The binder covered a surface of a Roseobacteraceae phage tail protein made mostly of loops, with a short stretch of strand alongside. This patch offered exposed backbone and polar side chains for hydrogen bonding, interspersed with nonpolar groups.

Target sequence: MPETLITDTGERLLALATGSGAQVEITHIAIGDANGLAYDPSYDQTALVNEIARAPIELQSQVDANSWRVKVSFPATMQQAYVREIGAYDVDGNLVTIWAGLDVEPRQVGVVDYLIDHVLGFSRTAEGLLIVSAPDDETENFRMATTRMLAELAHQQFLQSEAIRAGLSAF

Starting antibody Fv: VH: QVQLQQSGAELARPGASVKLSCKATGYTFTDHNIQWVKQRPGQGMEWIGAINPNNGKPRYTQKFKGKATLTADKSSSTAFMQLRSLASEDSAVYYCARLDIYRGDPLLDYWGQGTTLTVSS VL: QAVVTQESALTTSPGETVTLTCRSSTGAVRTGHQANWVQEKPDHLFTGLIGGASNRLPGVPARFSGSLIGDKAALTITGAQTEDEAIYFCALTYQGYLVFGGGTKLTVL

Folding the sequences together gives this model.
Amino acid sequence: MPETLITDTGERLLALATGSGAQVEITHIAIGDANGLAYDPSYDQTALVNEIARAPIELQSQVDANSWRVKVSFPATMQQAYVREIGAYDVDGNLVTIWAGLDVEPRQVGVVDYLIDHVLGFSRTAEGLLIVSAPDDETENFRMATTRMLAELAHQQFLQSEAIRAGLSAF
Amino acid sequence: QVQLQQSGAELARPGASVKLSCKATGYTFTDHNIQWVKQRPGQGMEWIGAINPNNGKPRYTQKFKGKATLTADKSSSTAFMQLRSLASEDSAVYYCARLDIYRGDPLLDYWGQGTTLTVSS
Amino acid sequence: QAVVTQESALTTSPGETVTLTCRSSTGAVRTGHQANWVQEKPDHLFTGLIGGASNRLPGVPARFSGSLIGDKAALTITGAQTEDEAIYFCALTYQGYLVFGGGTKLTVL
């Protein structure tokens, strides 16, 4: 299964942020083709196996205290390749997270625009220590708020139906 | 038409070094990786490593770290493998092969004709 | 170190269907192992046949097909022909490195 790792470098940066009151600032997403050969990522990685492009994160939406949904696009005019690895980089160019895996379905770039819509998840120990430096994704924020509202309505309908059933059973 | 043309047979003394070449034609050299494979009679095939000609970065199996050095020259569309500290076990046929990475399922599609290396005792 | 195992030899007749297998010492062969099949004919003539376990190179005869069967990668030749007499190697990917099997000598009588 594909898996996001926080690298040893990323863990070290989080530890330094704890001691200094600073935050680790995620700014860029890189994509790579792994030279065509599948692999599971390792904690000691400091770079993608073969980076083919890097771009600033275009939009972010915080999903919960420890995770962000990020969007970044790569244009159809870039060199054609098959993406097998994704890395998140901080403002200083350190590889903080890497996503790759033996079962990753590669995605083609350089033919159509490639939109990465990816959730960066961190442990609870990273809470408050990370920031994703990108504009808010207002469409995603609206979609999540709408989904939460619909889920609450469905829950209230379930509670109402259970109350009716309980009342009928008393007779 | 894709073709990988390897250099001719080599005869070397123990302890010497040799540099084998693999010239690519019929495609954009920097778009695909070149693999290097060793074949000894009765030993099957061993993958030595690969080079990405676009950035010049090689990868090696552990067995061949320190033994083989892989390089690529963009201007001549040629990949090279240098073998150092030659010994009798280095006598083999060495192949270059292209891994087509512009596919969702990469493929070892085109192979060189092989270079026979003989290390005389 | 992973070991890739193939039958050392198989014999078939023209028109018969034959299946060559490729086994991994690490367990079941999966799509992530990116199985490749390569044909060696006399005088060191190597030709790629199959990549990604099942994707046939253009120009390779349709009688060659690749699949995952049980725990193994398989190369099936449907309607074998005398020119198919060759040595067939499989290669599997392990953590970004390739490992070759010992090769299967196919004899077509």

Numbering ran sequentially along each chain (VH, VL and target), without an antibody scheme. All structures and binding outcomes were computed rather than measured, and may be mistaken. Each step mutated the baseline, the best design up to that point.

## Step 1: VH 99, VL 30

VH p.Leu99Asn with VL p.Arg30Leu gave far lower predicted affinity. VH Leu99 had rested against target Leu37, and VL Arg30 had formed a salt bridge with target Asp103. The variant could not be placed reliably, perhaps because it gave up both hydrophobic packing and charge pairing.

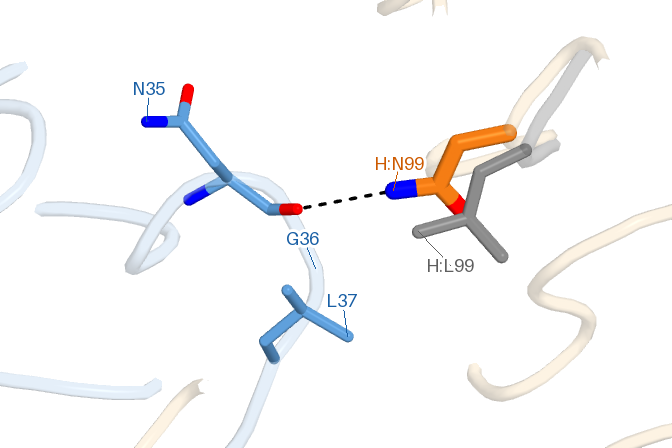
VH p.Leu99Asn beside target Asn35, Gly36 and Leu37, with the old side chain gray, the new one orange and target residues blue. The close-ups each come from a single predicted structure, whose polar contacts are dashed; some don't hold up in repeat predictions, and the text doesn't count them.

## Step 2: VL 95, 96

The CDR-L3 pair VL p.Gln95Pro and p.Gly96Ser was far inferior by the score. VL Gln95 had hydrogen-bonded to target Asp40, and VL Gly96 to target Ala38, backbone to backbone. No dependable pose emerged; proline lacks glutamine's amide, and either mutation could have restricted the loop's shape.

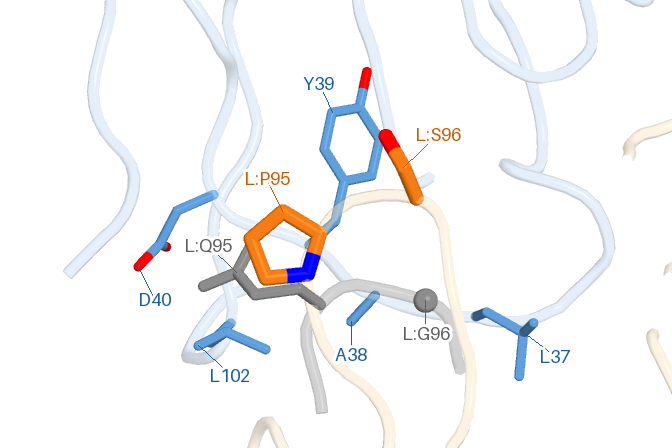
VL p.Gln95Pro and p.Gly96Ser near target Ala38, Tyr39 and Asp40.

## Step 3: VH 104, VL 32

Combining VH p.Gly104Glu with VL p.Gly32Asp raised predicted affinity and set a new baseline. VH Glu104 kept glycine's backbone hydrogen bond to target Arg84 and added packing against target Tyr82 and Pro106. VL Asp32 settled against target Leu102, which glycine had only grazed, and the VH Arg103 backbone bonded to target Arg84. These gains apparently outweighed losing the VL Arg30 salt bridge and placing like charges near target Glu105 and Asp40.

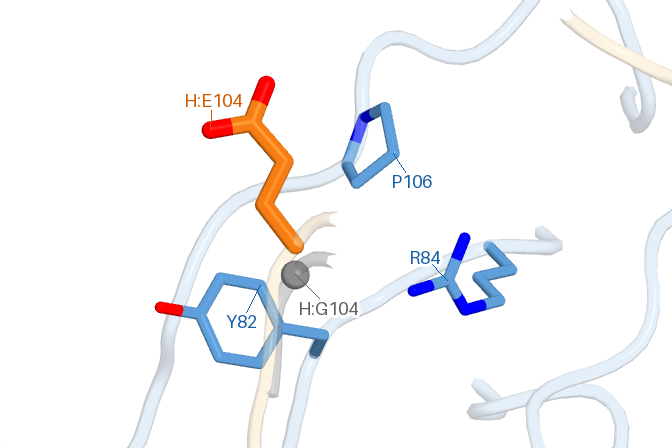
VH p.Gly104Glu with target Tyr82, Arg84 and Pro106.

## Step 4: VH 106, VL 32, 34, 98

VH p.Pro106Ala, made with VL p.Asp32Phe, p.Gln34Ala and p.Leu98Gly, lowered predicted affinity sharply. VH Pro106 had contacted target Gly36 and Arg84, VL Asp32 target Leu102, and VL Leu98 target Leu37, while VL Gln34 had bonded to the backbone flanking that leucine. The pose became uncertain, plausibly because shorter side chains left this target loop unsupported.

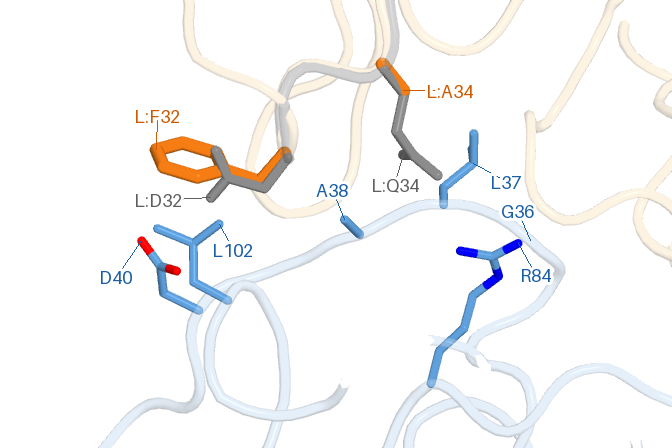
VL p.Gln34Ala and p.Asp32Phe, overlaid on the earlier pose, near target Gly36, Leu37, Ala38 and Leu102.

## Step 5: VH 59, VL 98

With VH p.Arg59Asn and VL p.Leu98Ala, the design was much inferior by the score and had no trustworthy pose. VH Arg59 had only brushed target Val49, whereas VL Leu98 had packed against target Leu37. Alanine may have been too short to reach it, though the arginine's loss could also have mattered.

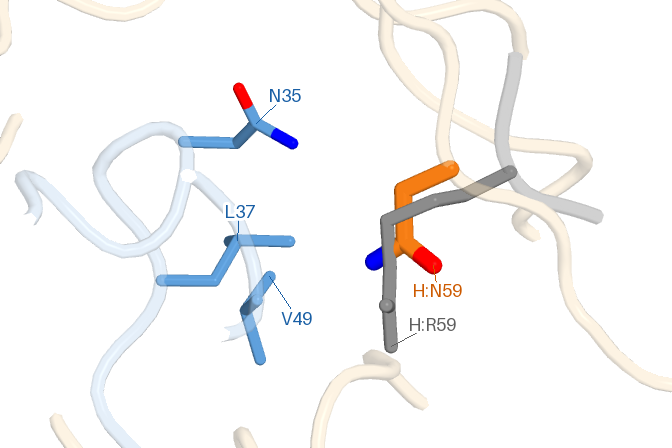
VH p.Arg59Asn near target Asn35, Leu37 and Val49.

## Step 6: VH 99, 103

After VH p.Leu99Pro and p.Arg103Gly, predicted affinity was far lower. The original residues had supplied packing against target Leu37 and a backbone bond to target Arg84, respectively. Proline constrains a backbone and glycine loosens it, so CDR-H3 may have changed shape, but the model was too uncertain to tell.

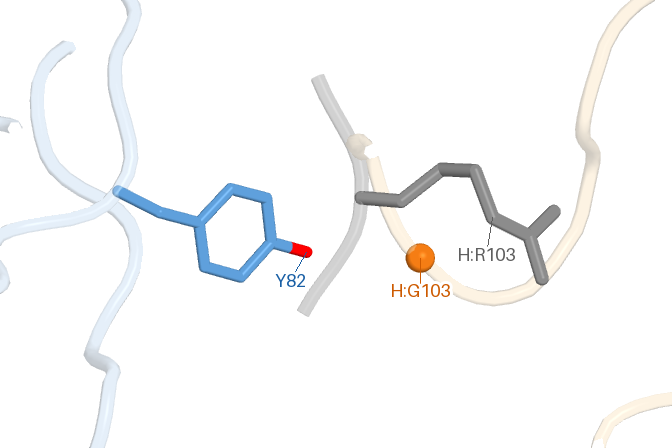
VH p.Arg103Gly, overlaid on the earlier pose, beside target Tyr82.

## Step 7: VL 34, 95

VL p.Gln34Glu plus p.Gln95Phe proved greatly inferior by the score, with no settled pose. The glutamines had bonded to the target backbone at Gly36, Ala38 and Asp40, and to that aspartate's side chain. Neither charged glutamate nor phenylalanine has a side-chain hydrogen-bond donor, a likely handicap against carbonyls and a carboxylate.

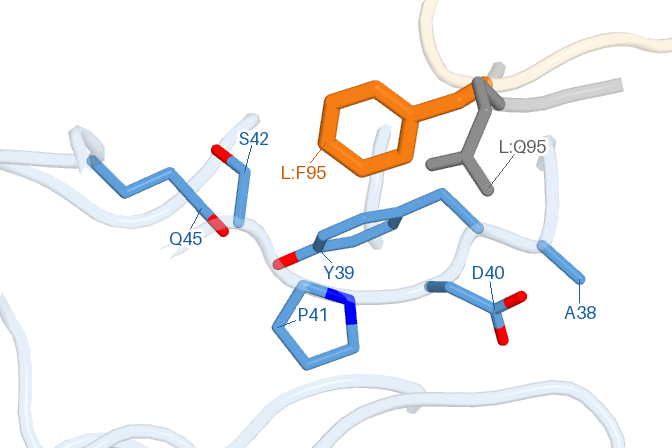
VL p.Gln95Phe near target Tyr39, Asp40 and Pro41.

## Step 8: VL 31, 96

Introducing VL p.Thr31Tyr and p.Gly96Asp left predicted affinity much lower and the pose unresolved. VL Thr31 had scarcely reached target Leu102, while the VL Gly96 backbone had bonded to target Ala38. Aspartate may have crowded that close approach, although the bulky tyrosine could have contributed.

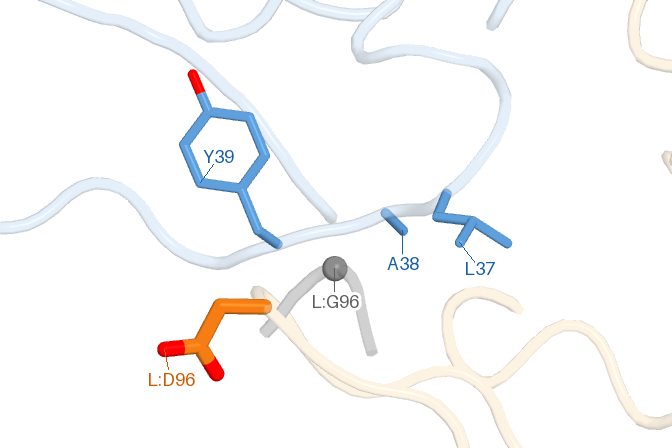
VL p.Gly96Asp, overlaid on the earlier pose, with target Leu37, Ala38 and Tyr39.

## Step 9: VH 52, 54, 105, 106

Together, VH p.Asn52Ser, p.Asn54Gly, p.Asp105Gly and p.Pro106Tyr were far inferior by the score. VH Asn52 had bonded to target Asn35 and VH Pro106 had lain against target Gly36 and Arg84; the other two made marginal contact. With no reliable pose, serine's short reach and tyrosine's bulk remained only possible causes.

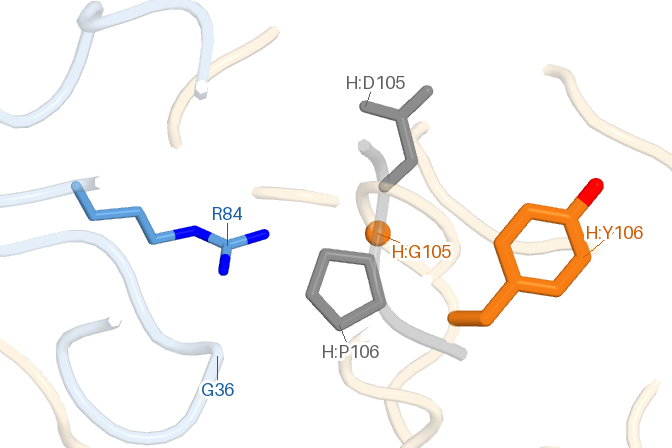
VH p.Pro106Tyr and p.Asp105Gly beside target Gly36 and Arg84.

## Step 10: VH 102, VL 57

VH p.Tyr102Lys with VL p.Leu57Ala was superior by the score, and both were carried forward. VH Lys102 retained tyrosine's hydrogen bond to the target Gln80 backbone but not its packing there. VL residue 57 had no persistent target contact in either form. The contacts did not explain the gain.

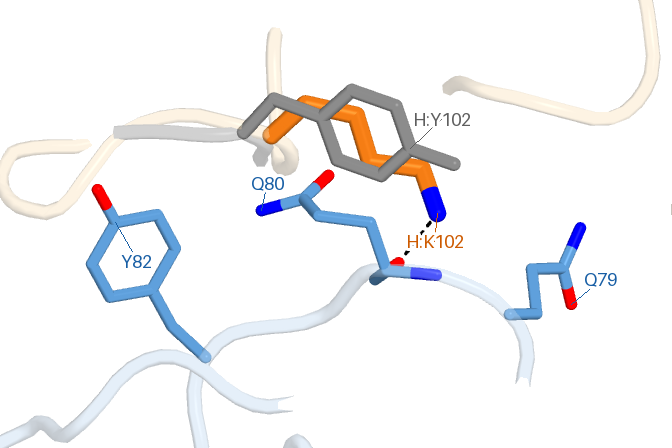
VH p.Tyr102Lys with target Gln79, Gln80 and Tyr82.

## Step 11: VH 101, 103, VL 93, 96

VH p.Ile101Ala and p.Arg103Gln, with VL p.Thr93Asn and p.Gly96Pro, yielded much lower predicted affinity. Packing by VH residue 101 shifted from target Gly36 to Asn35, VH Gln103 kept the backbone bond to target Arg84, and VL Asn93 traded packing for a bond to target Ala38. VL Pro96, lacking a backbone NH, lost glycine's bond to that alanine, and VL Gln95 lost its bonds to target Asp40. Disruption of CDR-L3 was therefore a plausible cause.

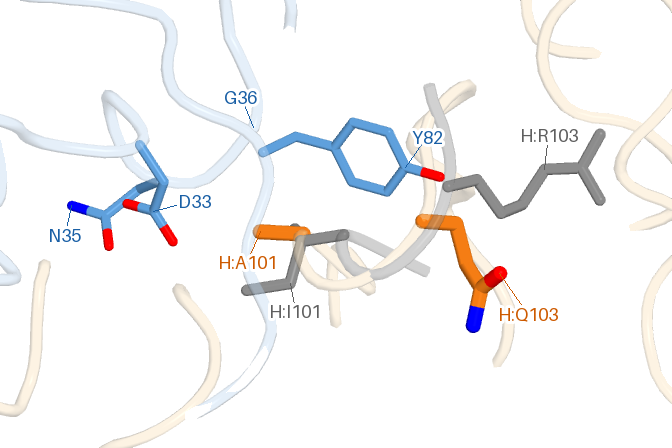
VH p.Ile101Ala and p.Arg103Gln near target Asn35, Gly36 and Tyr82.

## Step 12: VH 99, 102

The variant bearing VH p.Leu99Gln and p.Lys102Ile was far inferior by the score. VH Gln99 still met target Leu37 and added a bond to the target Asn35 backbone, but nonpolar VH Ile102 lost the bond to target Gln80. Neighbouring VH Ile101 and Arg103 also lost contacts, suggesting a wider disturbance of CDR-H3.

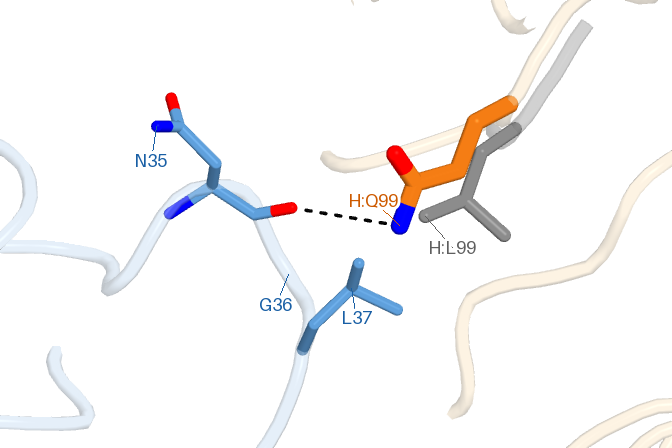
VH p.Leu99Gln beside target Asn35, Gly36 and Leu37.

## Step 13: VH 33, VL 32

VH p.Asn33Leu and VL p.Asp32Asn left predicted affinity essentially unchanged, so the baseline stood. VH Leu33 replaced a hydrogen bond to the target Asn35 backbone with packing. VL Asn32 stayed against target Leu102, removed the like charge near target Asp40 and bonded to target Asp103. Elsewhere, VH Asp31 gained a bond while VH Arg103 lost one, and the changes seemingly cancelled.

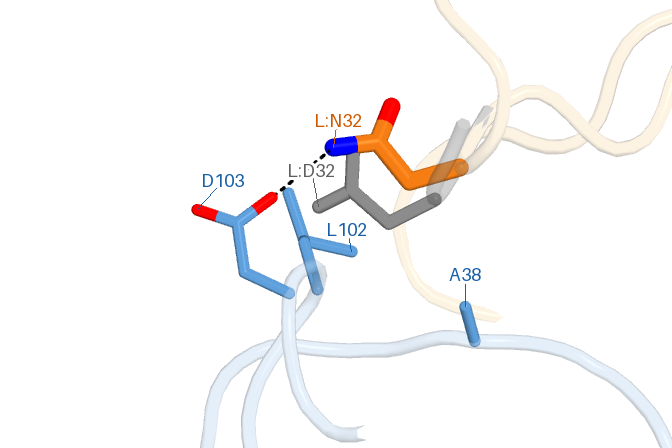
VL p.Asp32Asn with target Ala38, Leu102 and Asp103.

## Step 14: VH 31, VL 96

Pairing VH p.Asp31Phe with VL p.Gly96Arg lowered predicted affinity. VH Phe31 made fuller contact with target Gln79, and VL Arg96 lay against target Leu37, Tyr39 and Val49. However, glycine's backbone bond to target Ala38 disappeared, as did bonds from VH Asn33 and Arg103. The added packing apparently did not compensate.

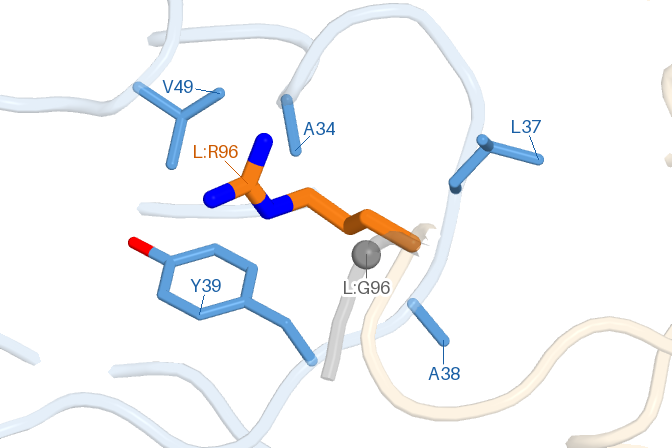
VL p.Gly96Arg among target Leu37, Ala38, Tyr39 and Val49.

## Step 15: VH 32, 33, VL 31, 93

With VH p.His32Gln and p.Asn33Ser plus VL p.Thr31Glu and p.Thr93Gln, predicted affinity was higher, and this became the baseline. Where threonine had only packed, VL Gln93 both contacted target Leu37 and bonded to the target Ala38 backbone. The other new residues made no lasting contact, so the VH Asn33 bond was lost, along with some contacts to target Arg84 and Ala38. Meanwhile, VH Asn54 and Asn55 gained bonds to target Asn50 and Val49, respectively. The new hydrogen bonds may explain the gain, though no mutation was tested alone.

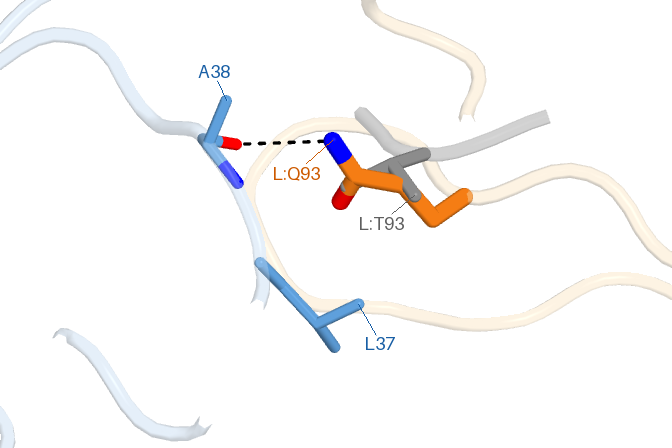
VL p.Thr93Gln beside target Leu37 and Ala38.

## Step 16: VH 59, 103

VH p.Arg59Gln with p.Arg103Ala was much inferior by the score, although both arginines had only skimmed the target. The recently gained VH Asn54 and Asn55 bonds vanished and VL Leu98 left target Leu37, while VH Pro106 regained target Arg84. The arginines may have acted indirectly, through loop shape or overall charge.

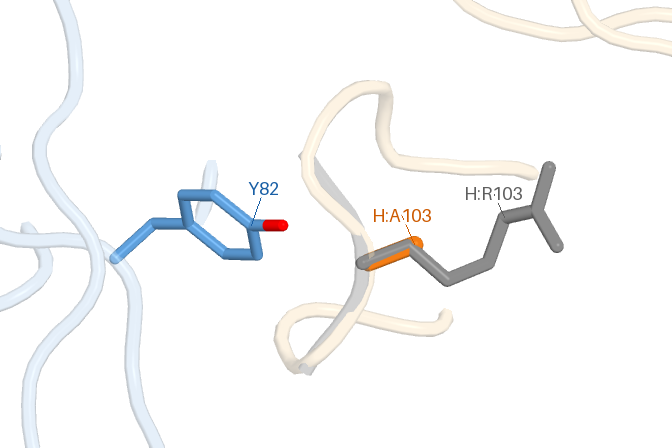
VH p.Arg103Ala beside target Tyr82.

## Step 17: VH 99, 106, VL 32, 93

VH p.Leu99Met and p.Pro106Thr, alongside VL p.Asp32Tyr and p.Gln93Arg, produced far lower predicted affinity and no credible pose. The replaced residues had collectively contacted target Gly36, Leu37, Ala38 and Leu102. Longer or differently shaped side chains may have fitted this region poorly.

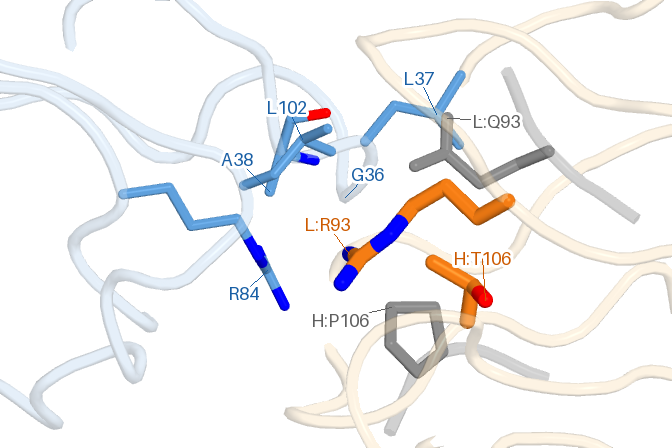
VL p.Gln93Arg and VH p.Pro106Thr near target Gly36, Leu37, Ala38 and Arg84.

## The resulting design

The best design came from step 15, retained the mutations of steps 3 and 10, and was far superior to the start by the score. Its interface was modelled with confidence.

Final Fv: VH: QVQLQQSGAELARPGASVKLSCKATGYTFTDQSIQWVKQRPGQGMEWIGAINPNNGKPRYTQKFKGKATLTADKSSSTAFMQLRSLASEDSAVYYCARLDIKREDPLLDYWGQGTTLTVSS VL: QAVVTQESALTTSPGETVTLTCRSSTGAVREDHQANWVQEKPDHLFTGLIGGASNRAPGVPARFSGSLIGDKAALTITGAQTEDEAIYFCALQYQGYLVFGGGTKLTVL

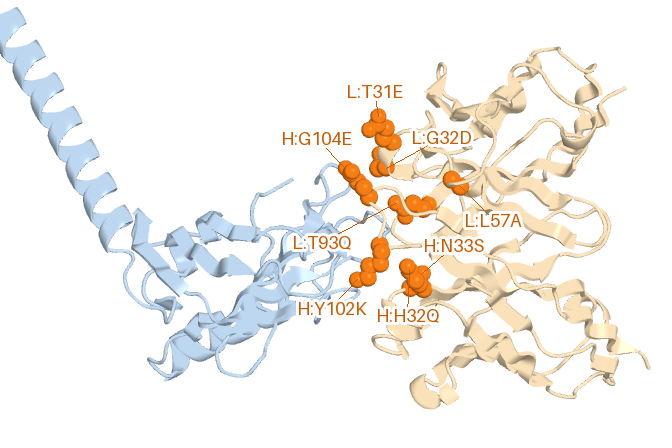
The whole final complex, with the target pale blue, the binder pale orange and side chains differing from the start as orange spheres.

## What the predictions favored

Because mutations always came in groups, preferences at single positions remained inferences. The predictions favored enclosing target Leu37 with nonpolar VH Leu99 and VL Leu98, with VH Ile101 and Pro106 against target Gly36. Around this core they favored neutral amides: VL Gln34, Gln93 and Gln95 for target Gly36, Ala38 and Asp40, and VH Asn52, Asn54 and Asn55 for target Asn35, Val49 and Asn50. Further out, the preferred design had a hydrogen-bond donor at VH 102 for target Gln80, and side chains at VH 104 and VL 32 long enough to reach target Tyr82 and Leu102.

The predictions disfavored combinations that replaced the core leucines or VH Pro106, removed the amides at VL 34 or 95, put a side chain on VL Gly96, or removed VH Arg59 or Arg103, however lightly those arginines touched the target.